# Reshaping a nanobody against a bacterial XRE family regulator

The surface this nanobody covers is part helix, part extended chain. Two helical stretches offer leucines and alanines alongside glutamines and acidic residues, and a strand and loops near the N-terminus complete the patch. It belongs to a bacterial transcriptional regulator of the XRE family.

Target: MSDGSEVPRGTGNVFADLGDANADAKQLKAQLAVEIIATLDRQSLSVREAAELAHVDPADIQRIRKADLSRFTVDRLLHILAAAA

Starting nanobody: EVQLVESGGGLVQAGGSLRLSCAASGSVSSIVIVGWYRQAPGKQRVVVASISASGSIFYSNSVKGRFTISRDNAKNTVYLQMNSLKPEDTAVYYCWLILRSANYYWGQGTQVTVSS

Co-folded model of the target and the binder:
Amino acid sequence: MSDGSEVPRGTGNVFADLGDANADAKQLKAQLAVEIIATLDRQSLSVREAAELAHVDPADIQRIRKADLSRFTVDRLLHILAAAA
Amino acid sequence: EVQLVESGGGLVQAGGSLRLSCAASGSVSSIVIVGWYRQAPGKQRVVVASISASGSIFYSNSVKGRFTISRDNAKNTVYLQMNSLKPEDTAVYYCWLILRSANYYWGQGTQVTVSS
Repeated sequence: MSDGSEVPRGTGNVFADLGDANADAKQLKAQLAVEIIATLDRQSLSVREAAELAHVDPADIQRIRKADLSRFTVDRLLHILAAAA
Repeated sequence: EVQLVESGGGLVQAGGSLRLSCAASGSVSSIVIVGWYRQAPGKQRVVVASISASGSIFYSNSVKGRFTISRDNAKNTVYLQMNSLKPEDTAVYYCWLILRSANYYWGQGTQVTVSS
């Protein structure tokens, strides 16, 4: 059981392996969006600066702020969060 | 690295309560979301509840109003208070977390069995 410190990662989306992804994924995406925005706001970034930091279009930052998340996977939001940090 | 240790599972009568605990150790300062999922025999995993670093909380519709997730940052521990338990809540419950680096960690699981 302690054959490593890290639990195996799925194919980039841990919640694809966790069952009914549509309903549960929406909840998780909403949480990730809040964390992304909080992270960007702590850095006092403009929309353009945030887009450059996270390697996305400014429109994607605006979508995240509006909670328009249908075009994002959980994995994509996680990578945006990691880049913003 | 992060290690997760779950406890609090067991056998309980329908209508009863249990409190699950998940103690996190290691590099815990970078946790962005921590939560619980469950898996019943022969079923897919289902997210139960999660709480983020900013304090946002989500529940699966099947547990909303009956389960409460909370955390004690001083102890790096996450709790799941499960009330009004039903036989369909029977499952192995897993603690999971996500770090800012996009790494995932899972606990070993704790069995919850609700008898009718």

Residues are numbered sequentially along each chain, with no antibody scheme. Every structure and binding effect here is computed rather than observed. A script picks swaps in the binder, and each variant is built on and compared with the current lead, initially the starting nanobody.

## I33→Q, S50→G and I98→F

In CDR1, I33 rests against target Q31 and L32. S50 in CDR2 hydrogen-bonds to target Q31, and I98 in CDR3 meets target F15 and L78.

The change is predicted to hurt binding badly, and no reliable pose emerges. Lost nonpolar contact, a missing hydroxyl or crowding by phenylalanine could each contribute.

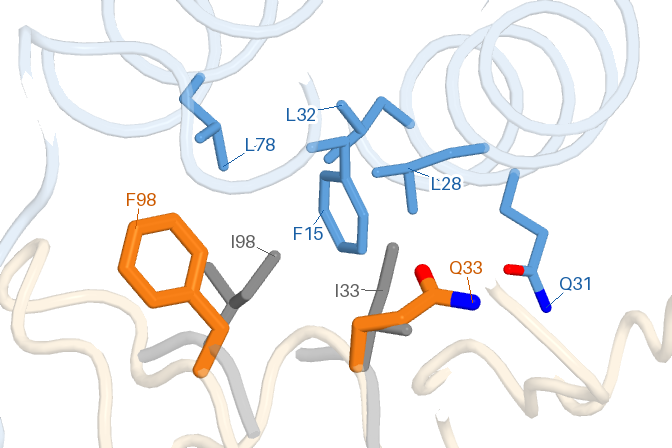
I33→Q and I98→F overlaid on the earlier pose near target F15, Q31, L32 and L78, with old side chains gray, new ones orange and target residues blue. Dashes in these pictures mark polar contacts in a single prediction; the text follows the consensus of the predictions, so the two can differ.

## S101→G and Y105→N

Both sit in CDR3. S101 grazes target A82, while Y105 has no lasting contact.

This variant is expected to bind about as well as the current lead, which stays. The pose shifts, G101 bonds backbone to backbone with target A82, and N105 remains unengaged. Binder S50 loses its bonds to target Q31, so gains and losses may cancel.

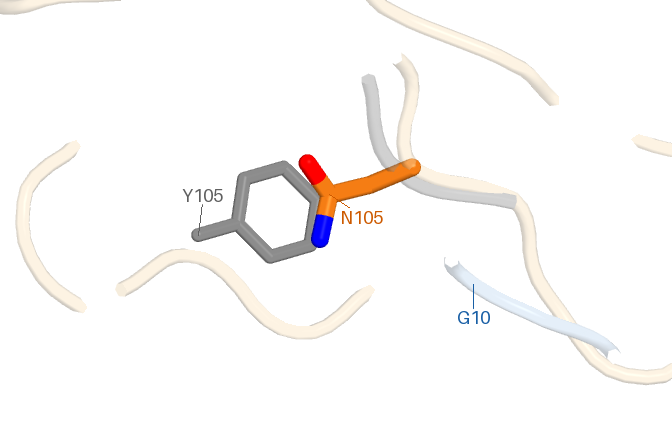
Y105→N near target G10, with the old binder overlaid on the new pose.

## V32→Q and S54→R

V32 in CDR1 leans on target L81. S54 in CDR2 hydrogen-bonds to target E35 through backbone and side chain.

These swaps are predicted to make an inferior binder, and the model cannot place it confidently. Arginine near glutamate sounds attractive, but it may be too long here, and glutamine is a poor match for leucine.

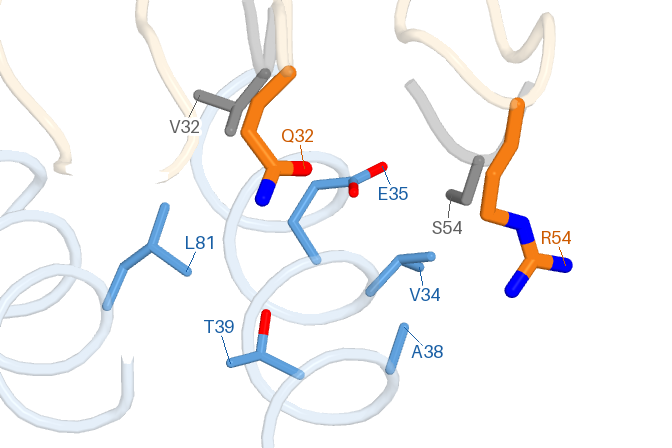
S54→R and V32→Q near target E35, A38, T39 and L81.

## I33→G and I51→L

I33 contacts target Q31 and L32, whereas I51 in CDR2 only brushes target Q31.

Per the model, the pair probably impairs recognition severely, leaving no dependable pose. Stripping the side chain from position 33 seems the bigger disturbance, though the leucine cannot be cleared.

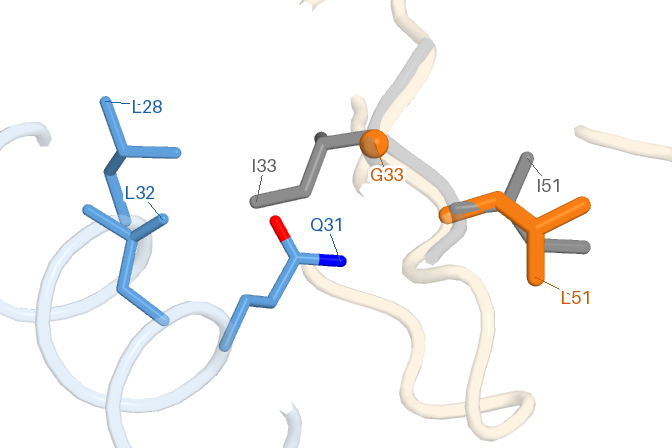
I33→G and I51→L overlaid on the earlier pose near target L28, Q31 and L32.

## V34→R, S52→G and I98→V

The binder's V34, in CDR1, makes no steady contact. S52 in CDR2 touches and hydrogen-bonds to target E35, and I98 lies against target F15 and L78.

What this trio does, in the prediction, is boost binding greatly, and it becomes the current lead. Yet R34 has no lasting contact, and G52 and V98 only skim the target. The gains appear elsewhere in a shifted pose: binder A53 and S56 form backbone hydrogen bonds to target E35, and binder E1 forms a salt bridge with target R9. Glycine may let CDR2 settle around the glutamate, although no swap is isolated.

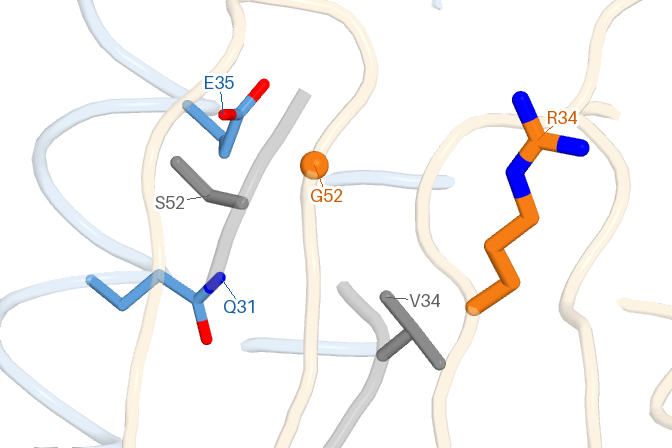
S52→G and V34→R, with target Q31 and E35.

## G52→D, G55→D and Y105→T

Both CDR2 glycines lightly touch target E35, with G52 also near target Q31. Y105 now lies against target R9.

The change is expected to hurt binding sharply, and no trustworthy pose is found. Aspartates beside E35 plausibly repel it, while threonine offers the arginine less surface than a ring does.

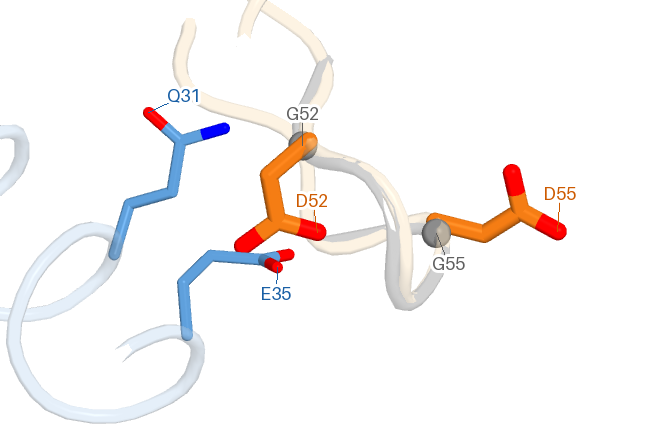
G52→D and G55→D overlaid on the earlier pose near target Q31 and E35.

## Y104→N and Y105→K

Y104 in CDR3 shares a backbone hydrogen bond with target G10 and contacts target G10, F15 and L78. Y105 rests on target R9.

This variant is predicted to bind less avidly than the current lead. N104 merely grazes target V14, K105 has no steady partner, and the binder's E1 salt bridge disappears. Losing both rings probably loosens CDR3, and lysine brings a like charge toward the arginine.

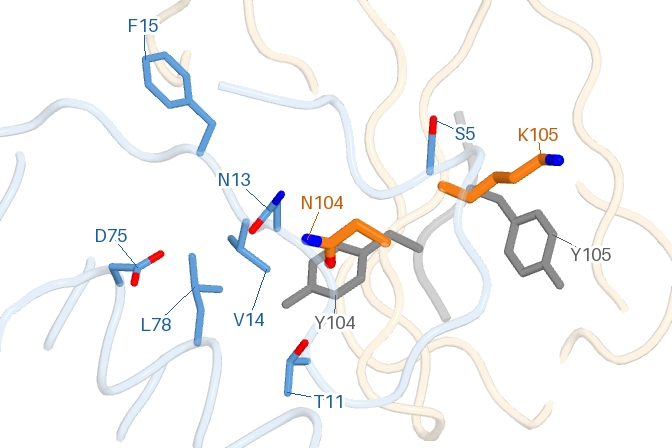
Y104→N and Y105→K near target T11, V14, F15 and L78.

## S54→Y, G55→D and Y104→N

S54 hydrogen-bonds to target E35, which G55 brushes. Y104 spans target G10, F15 and L78.

As modelled, the swaps make a far inferior binder. In a shifted pose, Y54 reaches target A38 and hydrogen-bonds to target R42, but D55 stays near the acidic E35 and N104 again only skims target V14. The new contacts apparently cannot offset the lost ring, the added charge or both.

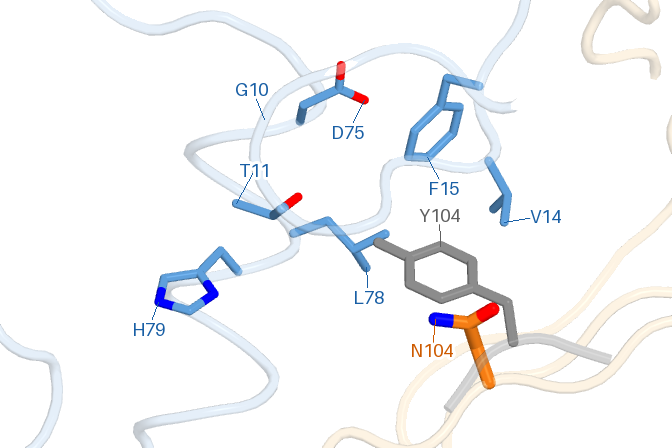
Y104→N near target G10, V14, F15 and L78.

## V32→I and A102→L

V32 contacts target L81, and A102 in CDR3 just reaches target A82.

Per the model, the pair probably enhances recognition, making this the current lead. I32 covers target L81 and A82. L102 nestles against target L78, H79 and A82, while its backbone hydrogen-bonds to target T11 and G12. Binder R45 also gains a salt bridge with target D17, though E1 loses its own. The larger aliphatic side chains seem to fill spare room along the helix.

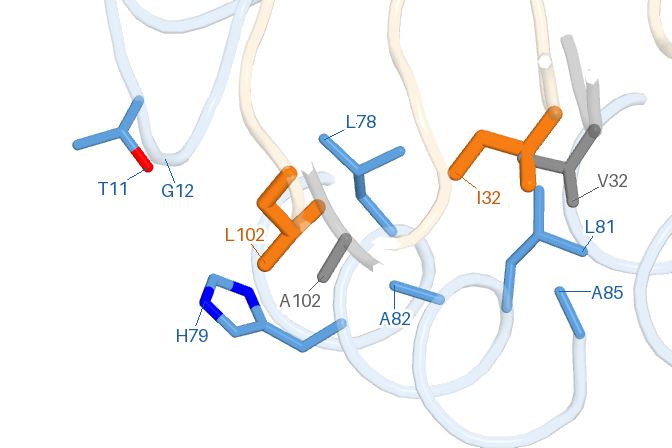
A102→L and V32→I near target G12, L78, H79, L81 and A82.

## I33→T and F58→T

I33 now touches target F15. F58 in CDR2 stretches across target D24, Q27, L28 and Q31.

The computed effect is a steep drop in binding. The pose moves, T33 meets target L32, and T58 keeps only target Q31. Binder G55 and S56 lose backbone bonds to target E35. Threonine is probably too small to replace the ring, though position 33 may share the blame.

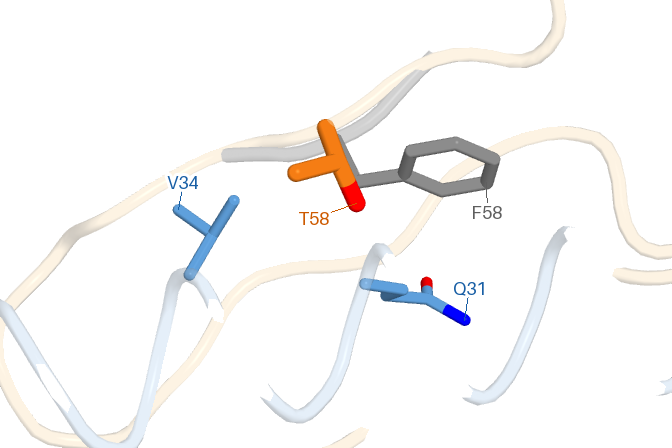
F58→T near target Q31 and V34, with the old binder overlaid on the new pose.

## I57→T and Y105→F

I57 in CDR2 makes glancing contact with target Q31. Y105 lies on target V7 and R9.

The change is predicted to help binding, and both swaps join the current lead. T57 still only grazes target Q31, while F105 keeps target R9, suggesting the tyrosine hydroxyl is dispensable. Binder E1 regains its salt bridge, but several hydrogen bonds vanish elsewhere, so the contacts do not clearly explain the gain.

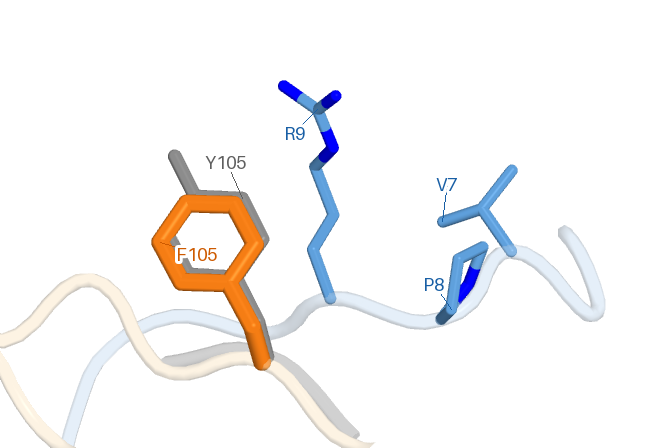
Y105→F beside target V7, P8 and R9.

## G52→S and Y59→F

G52 skims target Q31 and E35. Y59 in CDR2 is just within reach of target Q27.

This variant is expected to bind far less avidly than the current lead. F59 has no steady contact. S52 hydrogen-bonds to target E35 again, but binder A53 and S56 lose their bonds to it. The serine may displace a better arrangement of its neighbors.

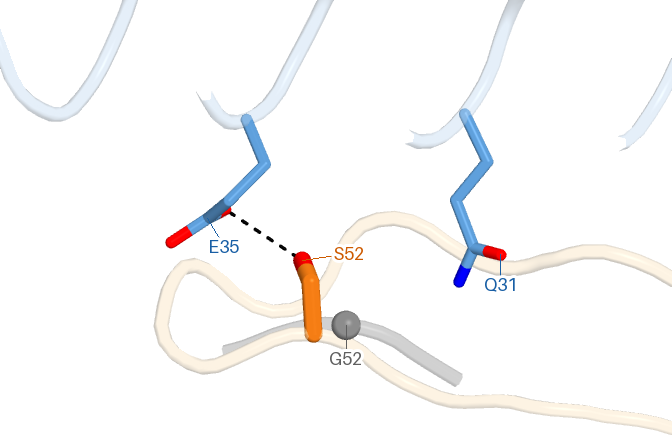
G52→S beside target Q31 and E35.

## S54→N and L102→V

S54 hydrogen-bonds to target E35. L102 sits against target L78, H79 and A82, its backbone paired with target G12.

The pair is predicted to yield an inferior binder. N54 adds hydrogen bonds to target T39 and R42, but V102 retains only target H79. Valine's shorter reach plausibly costs more than those exposed polar bonds return.

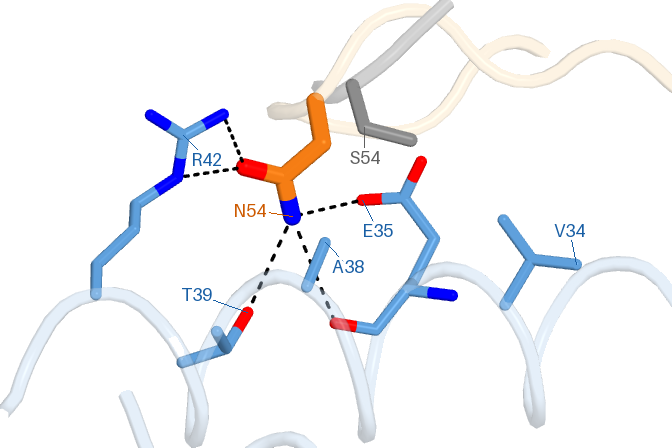
S54→N near target E35, A38, T39 and R42.

## G52→S and L102→A

G52 lies lightly against target Q31 and E35, while L102 links target G12 with the helix bearing L78, H79 and A82.

Per the model, these reversions probably impair recognition greatly. A102 touches only target H79. S52 bonds to target E35, while binder A53 and S50 lose backbone bonds to target E35 and Q31, respectively. Both loops appear to suffer.

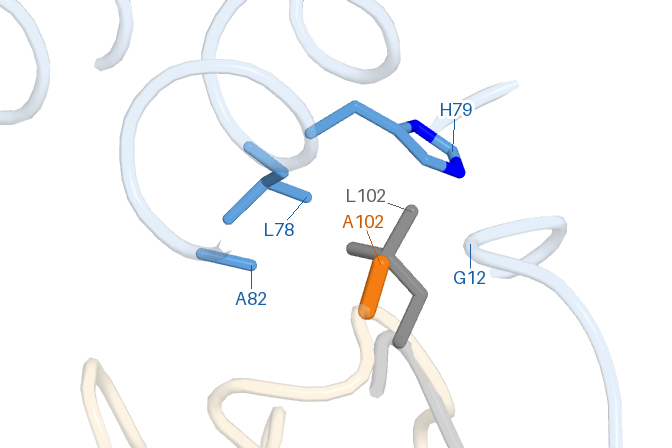
L102→A near target G12, L78, H79 and A82.

## I32→Y and A53→N

I32 covers target L81 and A82. A53 in CDR2 hydrogen-bonds to target E35 through its backbone.

What the swaps do, by prediction, is reduce binding drastically. Y32 extends to target A85 and bonds to the backbone of target A82, and N53 keeps its backbone bond. However, binder S56 loses its backbone bond to target E35, and binder N61 its bond to target D24. The extra bulk may disturb the wider fit.

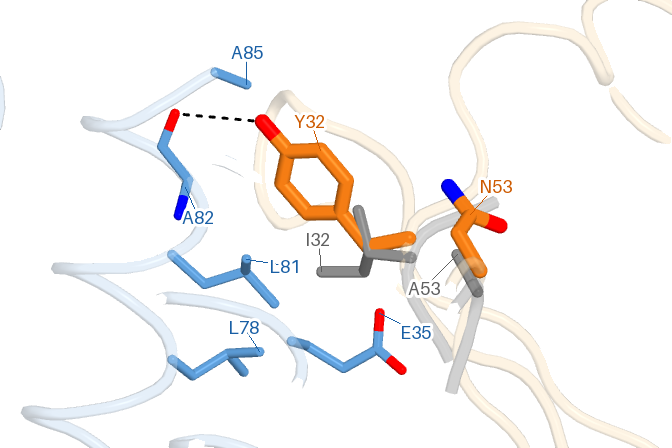
I32→Y and A53→N near target E35, L81, A82 and A85.

## F58→R, Y59→F and L102→P

F58 lies along target D24, Q27, L28 and Q31, and Y59 brushes target Q27. L102 contacts target G12, L78, H79 and A82.

The change is expected to hurt binding heavily. In a shifted pose, R58 touches only target A30 and Q31, F59 still grazes target Q27, and P102 loses steady contact. Proline lacks both leucine's reach and a backbone NH, and arginine seems a poor substitute for the flat ring.

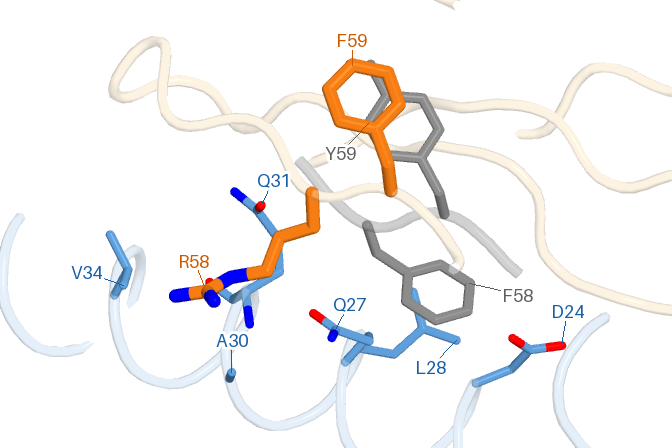
F58→R and Y59→F near target D24, Q27, L28, A30 and Q31.

## G52→S and S54→N

G52 sits close to target Q31 and E35, and S54 hydrogen-bonds to the latter.

This variant is predicted to bind much less avidly than the current lead. Both new residues bond to target E35, but binder S50 loses its backbone bond to target Q31, I32 leaves target L81, and the E1 salt bridge breaks. Larger side chains in this turn may unseat contacts farther away.

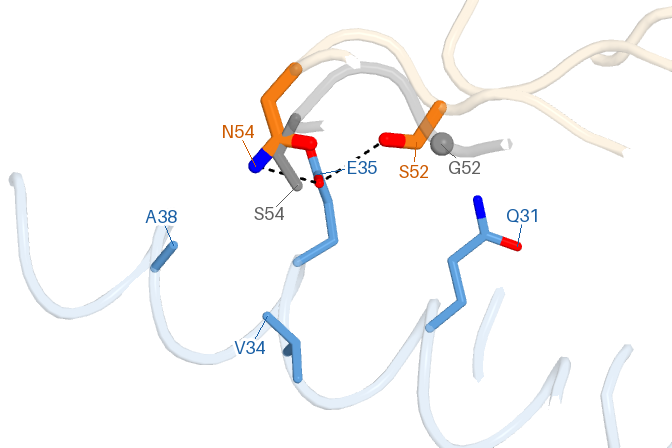
S54→N and G52→S near target Q31, V34, E35 and A38.

## G52→S and Y104→P

G52 grazes target Q31 and E35. Y104 pairs its backbone with target G10 and lies along target G10, T11, G12 and V14.

As modelled, these swaps make a far inferior binder. S52 bonds to target E35, while the pose shifts and P104 pairs with target G12 and meets target L78 and H79. The binder's R45 salt bridge is lost. Proline may change how CDR3 aligns with the strand, though the serine is also suspect.

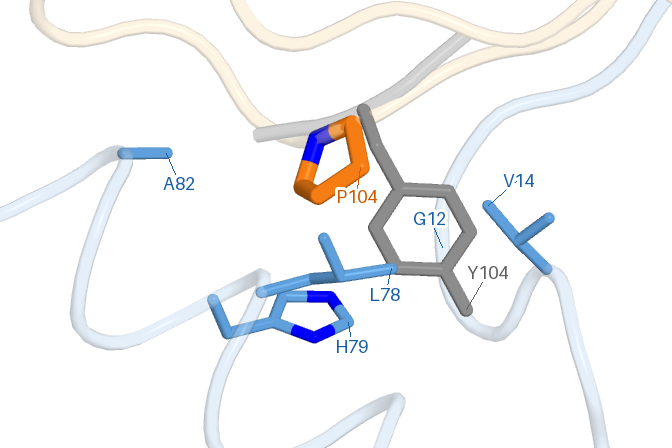
Y104→P near target G12, V14, L78 and H79, with the old binder overlaid on the new pose.

## The resulting design

The overall best carries V32→I, V34→R, S52→G, I57→T, I98→V, A102→L and Y105→F. It is predicted to bind far better than the starting nanobody, with a confidently modelled interface.

Its sequence: EVQLVESGGGLVQAGGSLRLSCAASGSVSSIIIRGWYRQAPGKQRVVVASIGASGSTFYSNSVKGRFTISRDNAKNTVYLQMNSLKPEDTAVYYCWLVLRSLNYFWGQGTQVTVSS

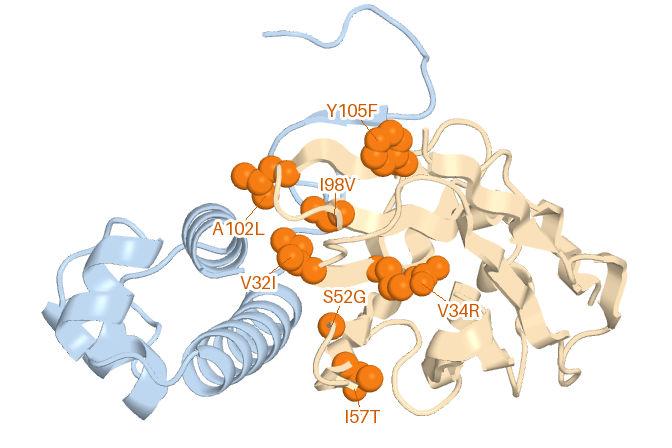
The whole final complex, target pale blue and binder pale orange, with side chains that differ from the start as orange spheres.

## What this target wants

Since the swaps always come in groups, these preferences are inferred from recurring patterns.

Around target Q31 and E35, the predictions favor a compact CDR2, with serines at binder positions 50, 54 and 56 and backbone groups supplying hydrogen bonds. Glycine at 52 is the most consistent preference: every variant restoring serine fares far worse, despite its direct bond to the glutamate. Acidic residues at 52 or 55 and larger side chains at 54 appear only in disfavored variants.

Against the helices, the predictions favor leucine at binder position 102 for target L78, H79 and A82, isoleucine at 32 for target L81 and A82, and phenylalanine at 58 for target D24 through Q31. Binder I33 also seems worth keeping.

Along the target's N-terminal strand, they favor aromatic rings at binder positions 104 and 105, supported by backbone pairing and the neighboring W106. Salt bridges from binder E1 to target R9 and binder R45 to target D17 round out the interface. The changes to avoid are proline at 102 or 104, shrinking the leucine or the rings, and adding local hydrogen bonds at the expense of the overall fit.